A patch of protein that mixes oily side chains with polar and charged ones poses a chemical problem. Covering the oily groups releases water and can pay well, but covering a polar group costs energy unless it finds a new partner. The target here, a nuclear transport factor 2 family protein from Rhodococcus, offers such a patch to a nanobody of 119 residues. Nothing has been measured: all structures and binding effects are computed predictions.

The target sequence is: MHNNEQAVRALYNAWNVRDLTAWVDAFTPDATWTNVPSGENFTGPEGMEQNYTNWNVPFPDGQVIDITVLSGDDFAVAQFTSSGINKGPMPTANGTVPATNKALAVPFCDVHRLIDGRISATHRYWDNASVIDALGL

The starting nanobody is: QVQLVESGGGLVQAGGSLRLSCAASGSTSDLIIKGWYRQAPGKQRELVATIRRNGDLEYADSVKGRFTISRDNAKNTVYLQMNSLKPEDTAVYYCRHEYFSPFRYPSYWGQGTQVTVSS

Predicted starting complex, target first:
């Protein structure tokens, strides 16, 4: 028996304490992650590490706070605030967005599917206009 | 997914005026920069004017005081008012939009509108 709420809260704790091993281990080997506003897609352990790194470089002290979870037999939905100061650059295929040193505190929503207490798929949602405005872009 | 349609080009006498429009389809919530570029025959495409989401403006030195960029966010449209036109302003004018989301920075171009300034 697996508590899907506990599994999802453990994922965010792994991020908050910067435990990359625990972050990757939260997922099934074939897991997928979609950042819906950007259209980014990641697959497998290397993909889960890349998604983690993509957020950690621009927000090295970023934290997930105010977590609320709704869960069922094969899913969990987490609502939370992504909080941090943009201290690092944000690399893209066509160059880097320099650090703004501005604070981000934007609501996110993750929809997770789980198999045997491990995350098999995640869709992440946020209001991208709020991110743009917070960073002064 | 994003399409830009320029209009308002044409033939005009030196000293005249034209107003270019660029209407965008699709969402603009991720849009950070709107701009006009131009390309004269045999030359590289060059910046003419930009307007940032926060309202900051930039102009090429060759057009300062003569051209004005503006926008109507409700109509999803950006304008270029071109006054005191010179033969050297003859070019195809292109609208460009630049977008941002974390880890993505795409841009889109219109098909262009011809401006011809006769002496």
């Amino acid at each position: 028996m697996h508590n899907n709420e506990q599994a999802v809260r453990a994922l965010y704790n792994a991020w908050n304490v910067r435990d990359l091993t625990a972050w990757v281990d939260a997922f099934t080997p074939d897991a997928t992650w979609t950042n819906v506003p950007s259209g980014e897609n990641f697959t497998g352990p290397e993909g889960m590490e890349q998604n983690y790194t993509n957020w950690n470089v621009p927000f090295p002290d970023g934290q997930v706070i105010d977590i609320t979870v709704l869960s069922g037999d094969d899913f969990a939905v987490a609502q939370f605030t992504s909080s941090g100061i943009n201290k690092g650059p944000m690399p893209t295929a066509n160059g880097t967005v320099p650090a703004t040193n501005k604070a981000l505190a934007v609501p996110f929503c993750d929809v997770h599917r789980l198999i045997d207490g491990r995350i098999s798929a995640t869709h992440r949602y946020w209001d991208n206009a709020s991110v743009i405005d917070a960073l002064g872009l | 997914q994003v399409q830009l349609v320029e209009s308002g080009g044409g033939l005009v006498q030196a000293g005249g005026s034209l107003r270019l429009s660029c209407a965008a389809s699709g969402s603009t919530s991720d849009l950070i920069i709107k701009g006009w570029y131009r390309q004269a025959p045999g030359k590289q495409r060059e910046l003419v004017a930009t307007i940032r989401r926060n309202g900051d403006l930039e102009y090429a030195d060759s057009v300062k005081g003569r051209f004005t960029i503006s926008r109507d966010n409700a109509k999803n449209t950006v304008y270029l008012q071109m006054n005191s036109l010179k033969p050297e302003d003859t070019a195809v004018y292109y609208c460009r939009h630049e977008y941002f989301s974390p880890f993505r920075y795409p841009s889109y171009w219109g098909q262009g509108t011809q401006v011809t300034v006769s002496s």

Numbering runs sequentially along each chain, without an antibody scheme. Mutations are always in the binder, and each trial is built on and compared with the best design so far.

In the computational model, does F103Q tighten or loosen the complex? It loosens it greatly. The binder's F103, in CDR3, rests against target E40, N54, W55, P58 and M90, whereas the glutamine variant cannot be placed reliably. A polar amide is probably a poor substitute for a ring among tryptophan, proline and methionine.

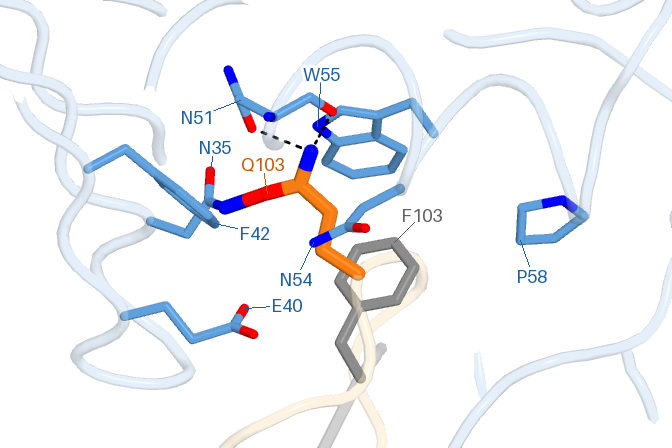
F103Q near target E40, N54, W55 and P58, with the old side chain gray, the new one orange and the target's residues blue. Throughout, dashed lines are the polar contacts of just the one model drawn; the text counts only contacts that most of the models share.

Would dropping Y105L mean missing a better binder? Not on this background, where predicted binding declines sharply. The binder's Y105, in CDR3, lies against target T92, and with leucine the complex becomes uncertain. That modest contact does not explain so large a loss.

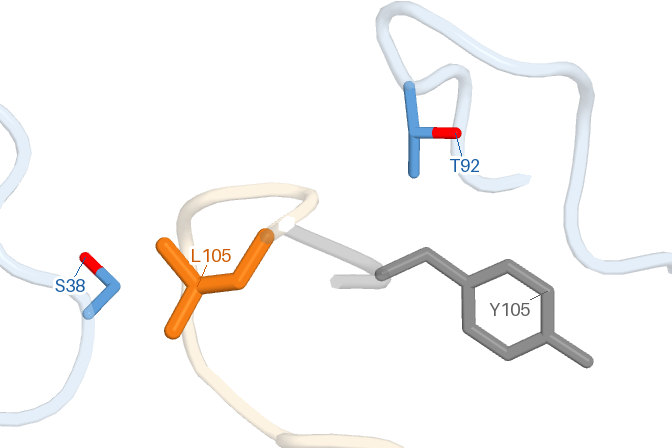
Y105L, overlaid on the earlier pose, near target S38 and T92.

How would you characterise the effect of S29Y? Very unfavourable: modelled binding suffers badly. The binder's S29, in CDR1, only grazes target A129 and I132, and the tyrosine variant finds no dependable placement. A large ring may crowd this edge or disturb the loop.

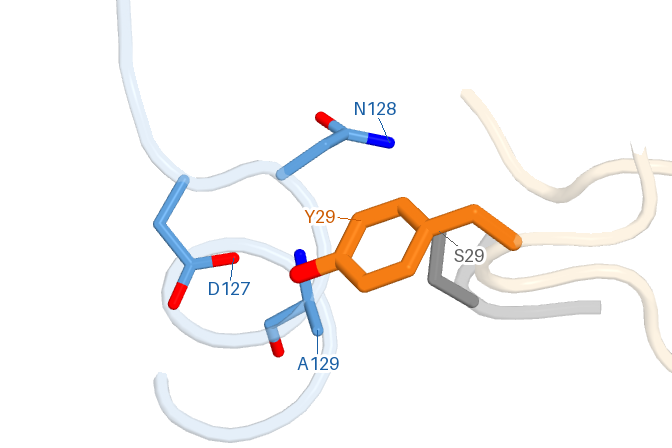
S29Y, overlaid on the earlier pose, near target D127, N128 and A129.

Does F100L do anything to binding? Yes, it is predicted to weaken it severely. In CDR3, the binder's F100 nestles against target M90 and L137, while its backbone hydrogen-bonds to target N128. Leucine is also oily, yet leaves the binding mode unresolved, suggesting that the ring's size and flat shape matter.

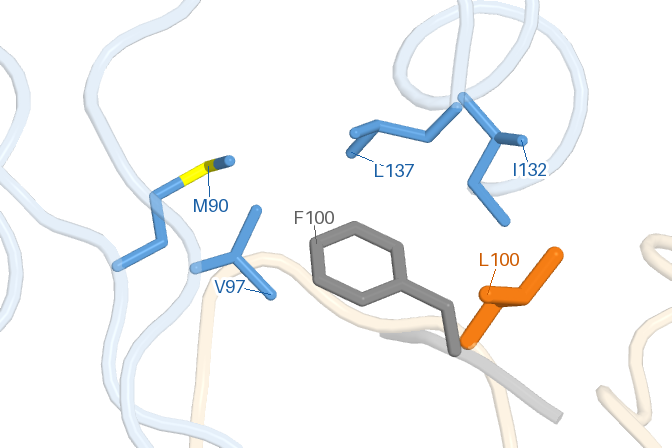
F100L near target M90, V97, I132 and L137.

Weaker or stronger: the binder with S29V, R53S and F100S? Far weaker in the prediction, with no trustworthy arrangement. Besides altering the CDR1 edge and removing the ring at binder position 100, the set takes away R53 of CDR2, which leans on target I132 and forms a salt bridge with target D133. Serine can replace neither bulk nor charge, but the blame cannot be divided.

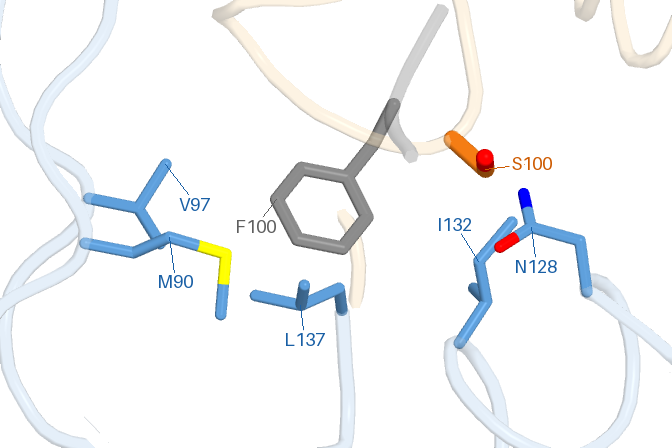
F100S, overlaid on the earlier pose, near target M90, N128, I132 and L137.

Does S101F tighten or loosen the modelled complex? It tightens it. The binder's S101, in CDR3, meets only target S38, while phenylalanine also reaches target P37 and N128. Aromatic faces sit well against proline rings, so the gain plausibly comes from covering surface that serine leaves open. S101F is carried forward.

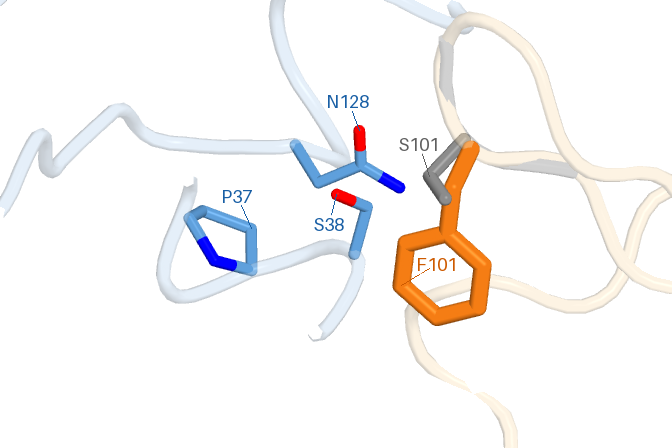
S101F near target P37, S38 and N128.

Would discarding the combination I32L, F100Q and Y105E lose a better binder? No, its computed binding is much poorer and its position unclear. Beforehand, the binder's I32 in CDR1 touches target I132 and L137, its F100 covers these and target M90, and its Y105 now meets target V97. Bringing an amide and an acid to such oily partners is a likely cost, though no mutation is isolated.

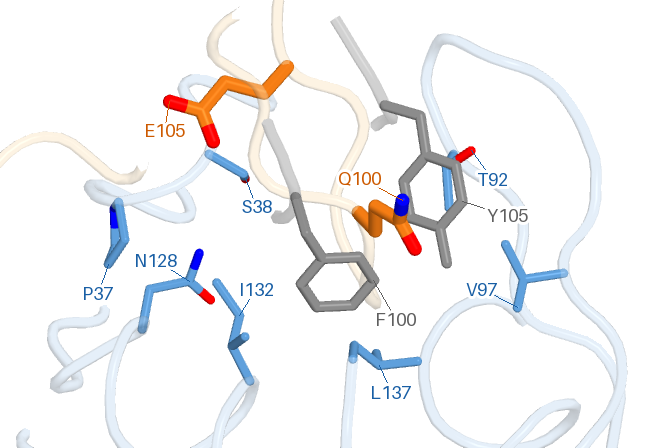
F100Q and Y105E near target T92, V97, N128, I132 and L137.

What is the effect of Y105L now that the binder carries F101? Strongly unfavourable in the model. Tyrosine rests on target V97, and the leucine variant has no well-defined pose. Leucine ought to suit a valine neighbour, so the contacts leave this result unexplained.

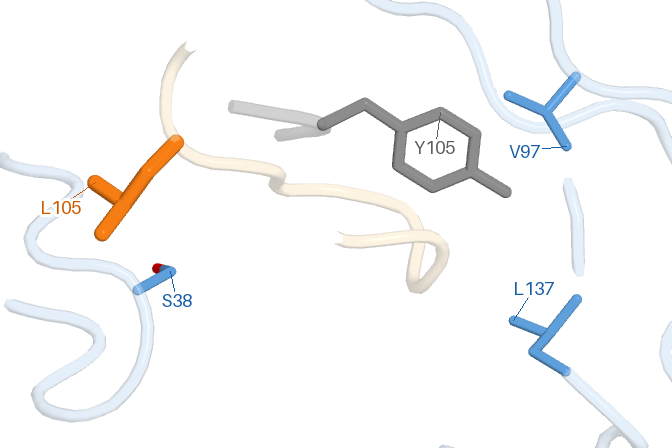
Y105L, overlaid on the earlier pose, near target S38, V97 and L137.

Do F100Y and R104F together do anything to binding? Yes, they greatly weaken predicted binding, and the docking becomes doubtful. Tyrosine adds a hydroxyl where the binder's F100 faces target M90, I132 and L137. Phenylalanine cannot make the side-chain hydrogen bonds available to the binder's R104, a CDR3 residue that touches target S38 and bonds to its backbone. Either change could be responsible.

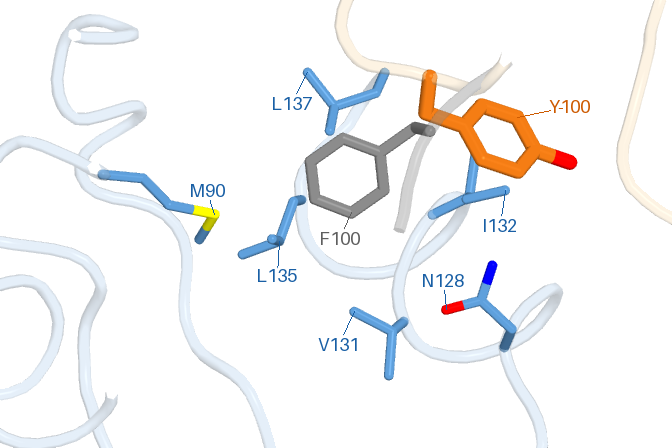
F100Y, overlaid on the earlier pose, near target M90, I132, L135 and L137.

Weaker or stronger: the binder with N54K and R104V? Stronger, the model predicts. The binder's N54, in CDR2, has no lasting contact, and lysine there just brushes target L137. Valine at binder position 104 gives up the hydrogen bond to target S38 but sits against both S38 and E40. That bond is evidently dispensable, although neither mutation can be credited alone. Both are carried forward.

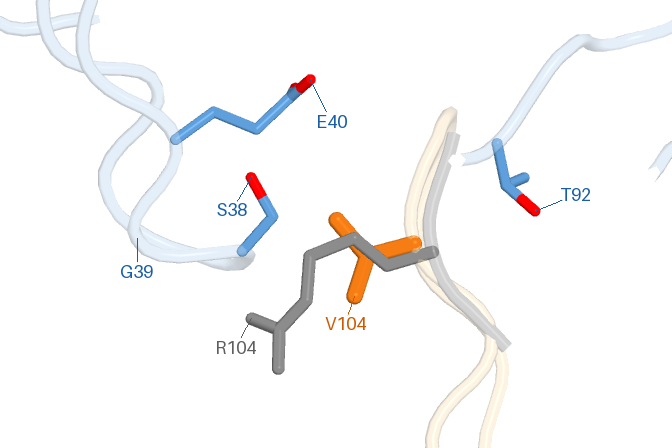
R104V near target S38, G39, E40 and T92.

Do V104Q, Y105L and S107D tighten or loosen the computed complex? They loosen it drastically, leaving no credible pose. Before the change, the binder's V104 meets target S38 and E40, its Y105 skims target T92, N94 and V97, and its S107 in CDR3 makes no persistent contact. The new charge might unsettle the loop, but these contacts do not identify a cause.

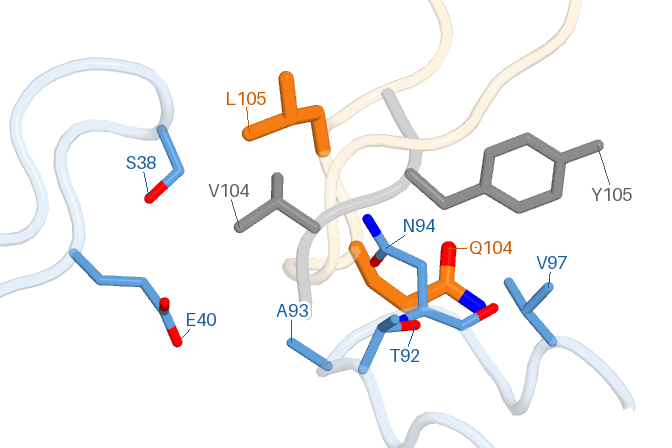
V104Q and Y105L, overlaid on the earlier pose, near target S38, E40, T92, N94 and V97.

Would setting aside F101S, P102L and V104Q mean overlooking a better binder? No, predicted binding falls steeply. Serine at binder position 101 keeps target S38 and hydrogen-bonds to N128, but loses P37. The binder's P102, in CDR3, sits against target W55, W126 and V131, and leucine adds target F59 and M90. Glutamine at binder position 104 keeps target S38 but loses E40. New contacts guarantee nothing: losing the aromatic ring, or proline's stiffening of the loop, may outweigh them.

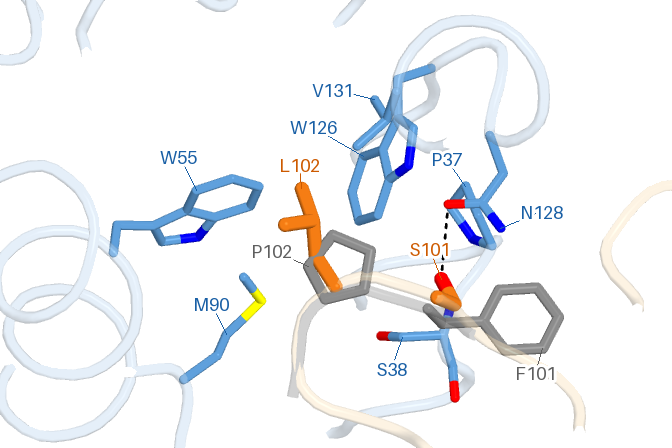
P102L and F101S near target P37, S38, W55, M90, W126, N128 and V131.

How would you describe the effect of F101E? Highly unfavourable for modelled binding. The ring lying across target P37, S38 and N128 gives way to a carboxylate, and the complex is no longer well defined. These uncharged neighbours probably offer little compensation for stripping water from an acid.

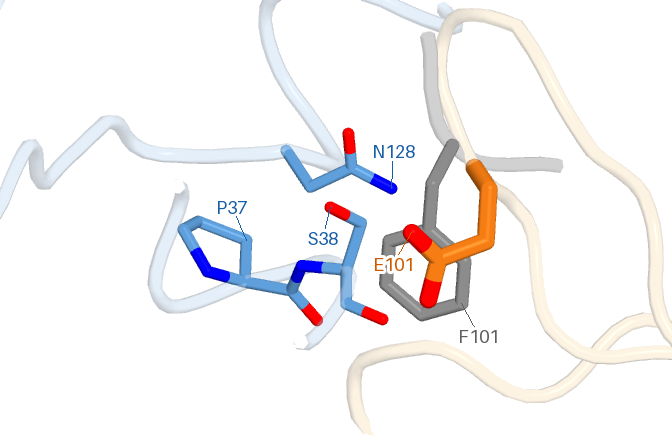
F101E, overlaid on the earlier pose, near target P37, S38 and N128.

Do D30S, R53W and P102F make any difference? Yes, binding is expected to be far weaker, and the model cannot settle on a placement. The set replaces the binder's D30 in CDR1, which hydrogen-bonds to target N128, and removes its salt bridge to target D133. It also puts a bulky ring where proline fits against target W55, W126 and V131. Lost polar pairing and crowding are both plausible causes.

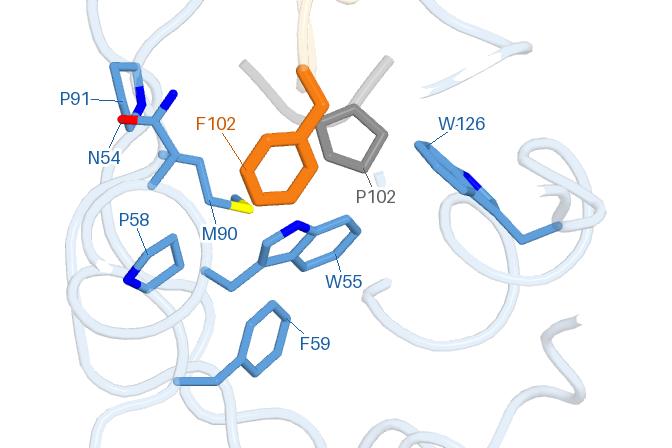
P102F near target W55, P58, F59, M90 and W126.

Weaker or stronger: the binder with K34A, V104Q and Y105L? Stronger, by prediction, and all three are kept. Binder position 34, in CDR1, has no sustained target contact as lysine or alanine. Glutamine at 104 only skims target S38, E40 and T92, where valine sat against S38 and E40. Leucine at 105 settles onto target T92 and V97, and its backbone hydrogen-bonds to target N94, all of which tyrosine merely grazed.

The same V104Q and Y105L fare badly when accompanied by S107D instead of K34A. Perhaps alanine lets CDR3 sit differently, or the aspartate is harmful, or both; neither is tested alone.

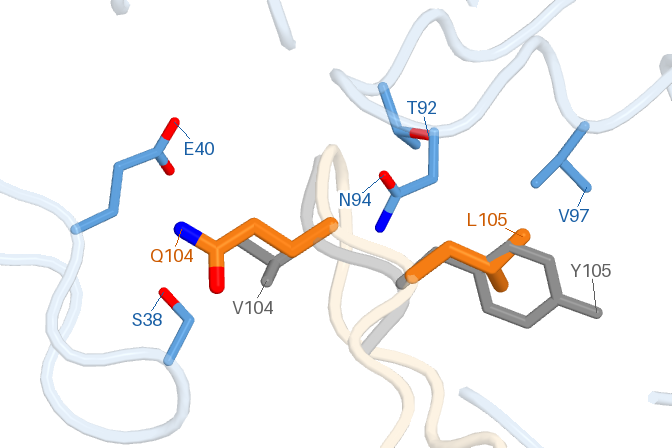
Y105L and V104Q near target S38, E40, T92, N94 and V97.

The best design overall carries K34A, N54K, S101F, R104Q and Y105L. Its interface is modelled with confidence, and it is predicted to bind far better than the start.

Its sequence is: QVQLVESGGGLVQAGGSLRLSCAASGSTSDLIIAGWYRQAPGKQRELVATIRRKGDLEYADSVKGRFTISRDNAKNTVYLQMNSLKPEDTAVYYCRHEYFFPFQLPSYWGQGTQVTVSS

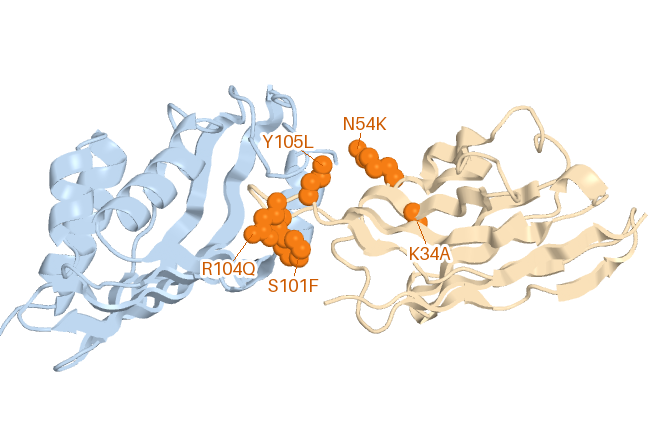
The whole final complex, with the target pale blue, the binder pale orange and side chains that differ from the start as orange spheres.

What, then, does this target want? The predictions favour a largely hydrophobic CDR3 with phenylalanine at three binder positions: F100 against target M90, I132, L135 and L137; F101 across target P37, S38 and N128; and F103 against target N54, W55, P58 and M90. Each has support from a single mutation. Among them, the binder's compact P102 meets target W55 and W126.

Around this core, the favoured designs keep binder I32 on target I132 and L137, binder D30 bonded to target N128, and binder R53 paired with target D133, though these are only ever changed in combination. Binder position 104 can accommodate arginine, valine or glutamine, while leucine at 105 suits target T92 and V97 only in the final context.

The predictions argue against polar or acidic replacements for the core rings, against shrinking the binder's F100 to leucine, and against tyrosine at binder position 29. They also suggest caution about enlarging the binder's P102.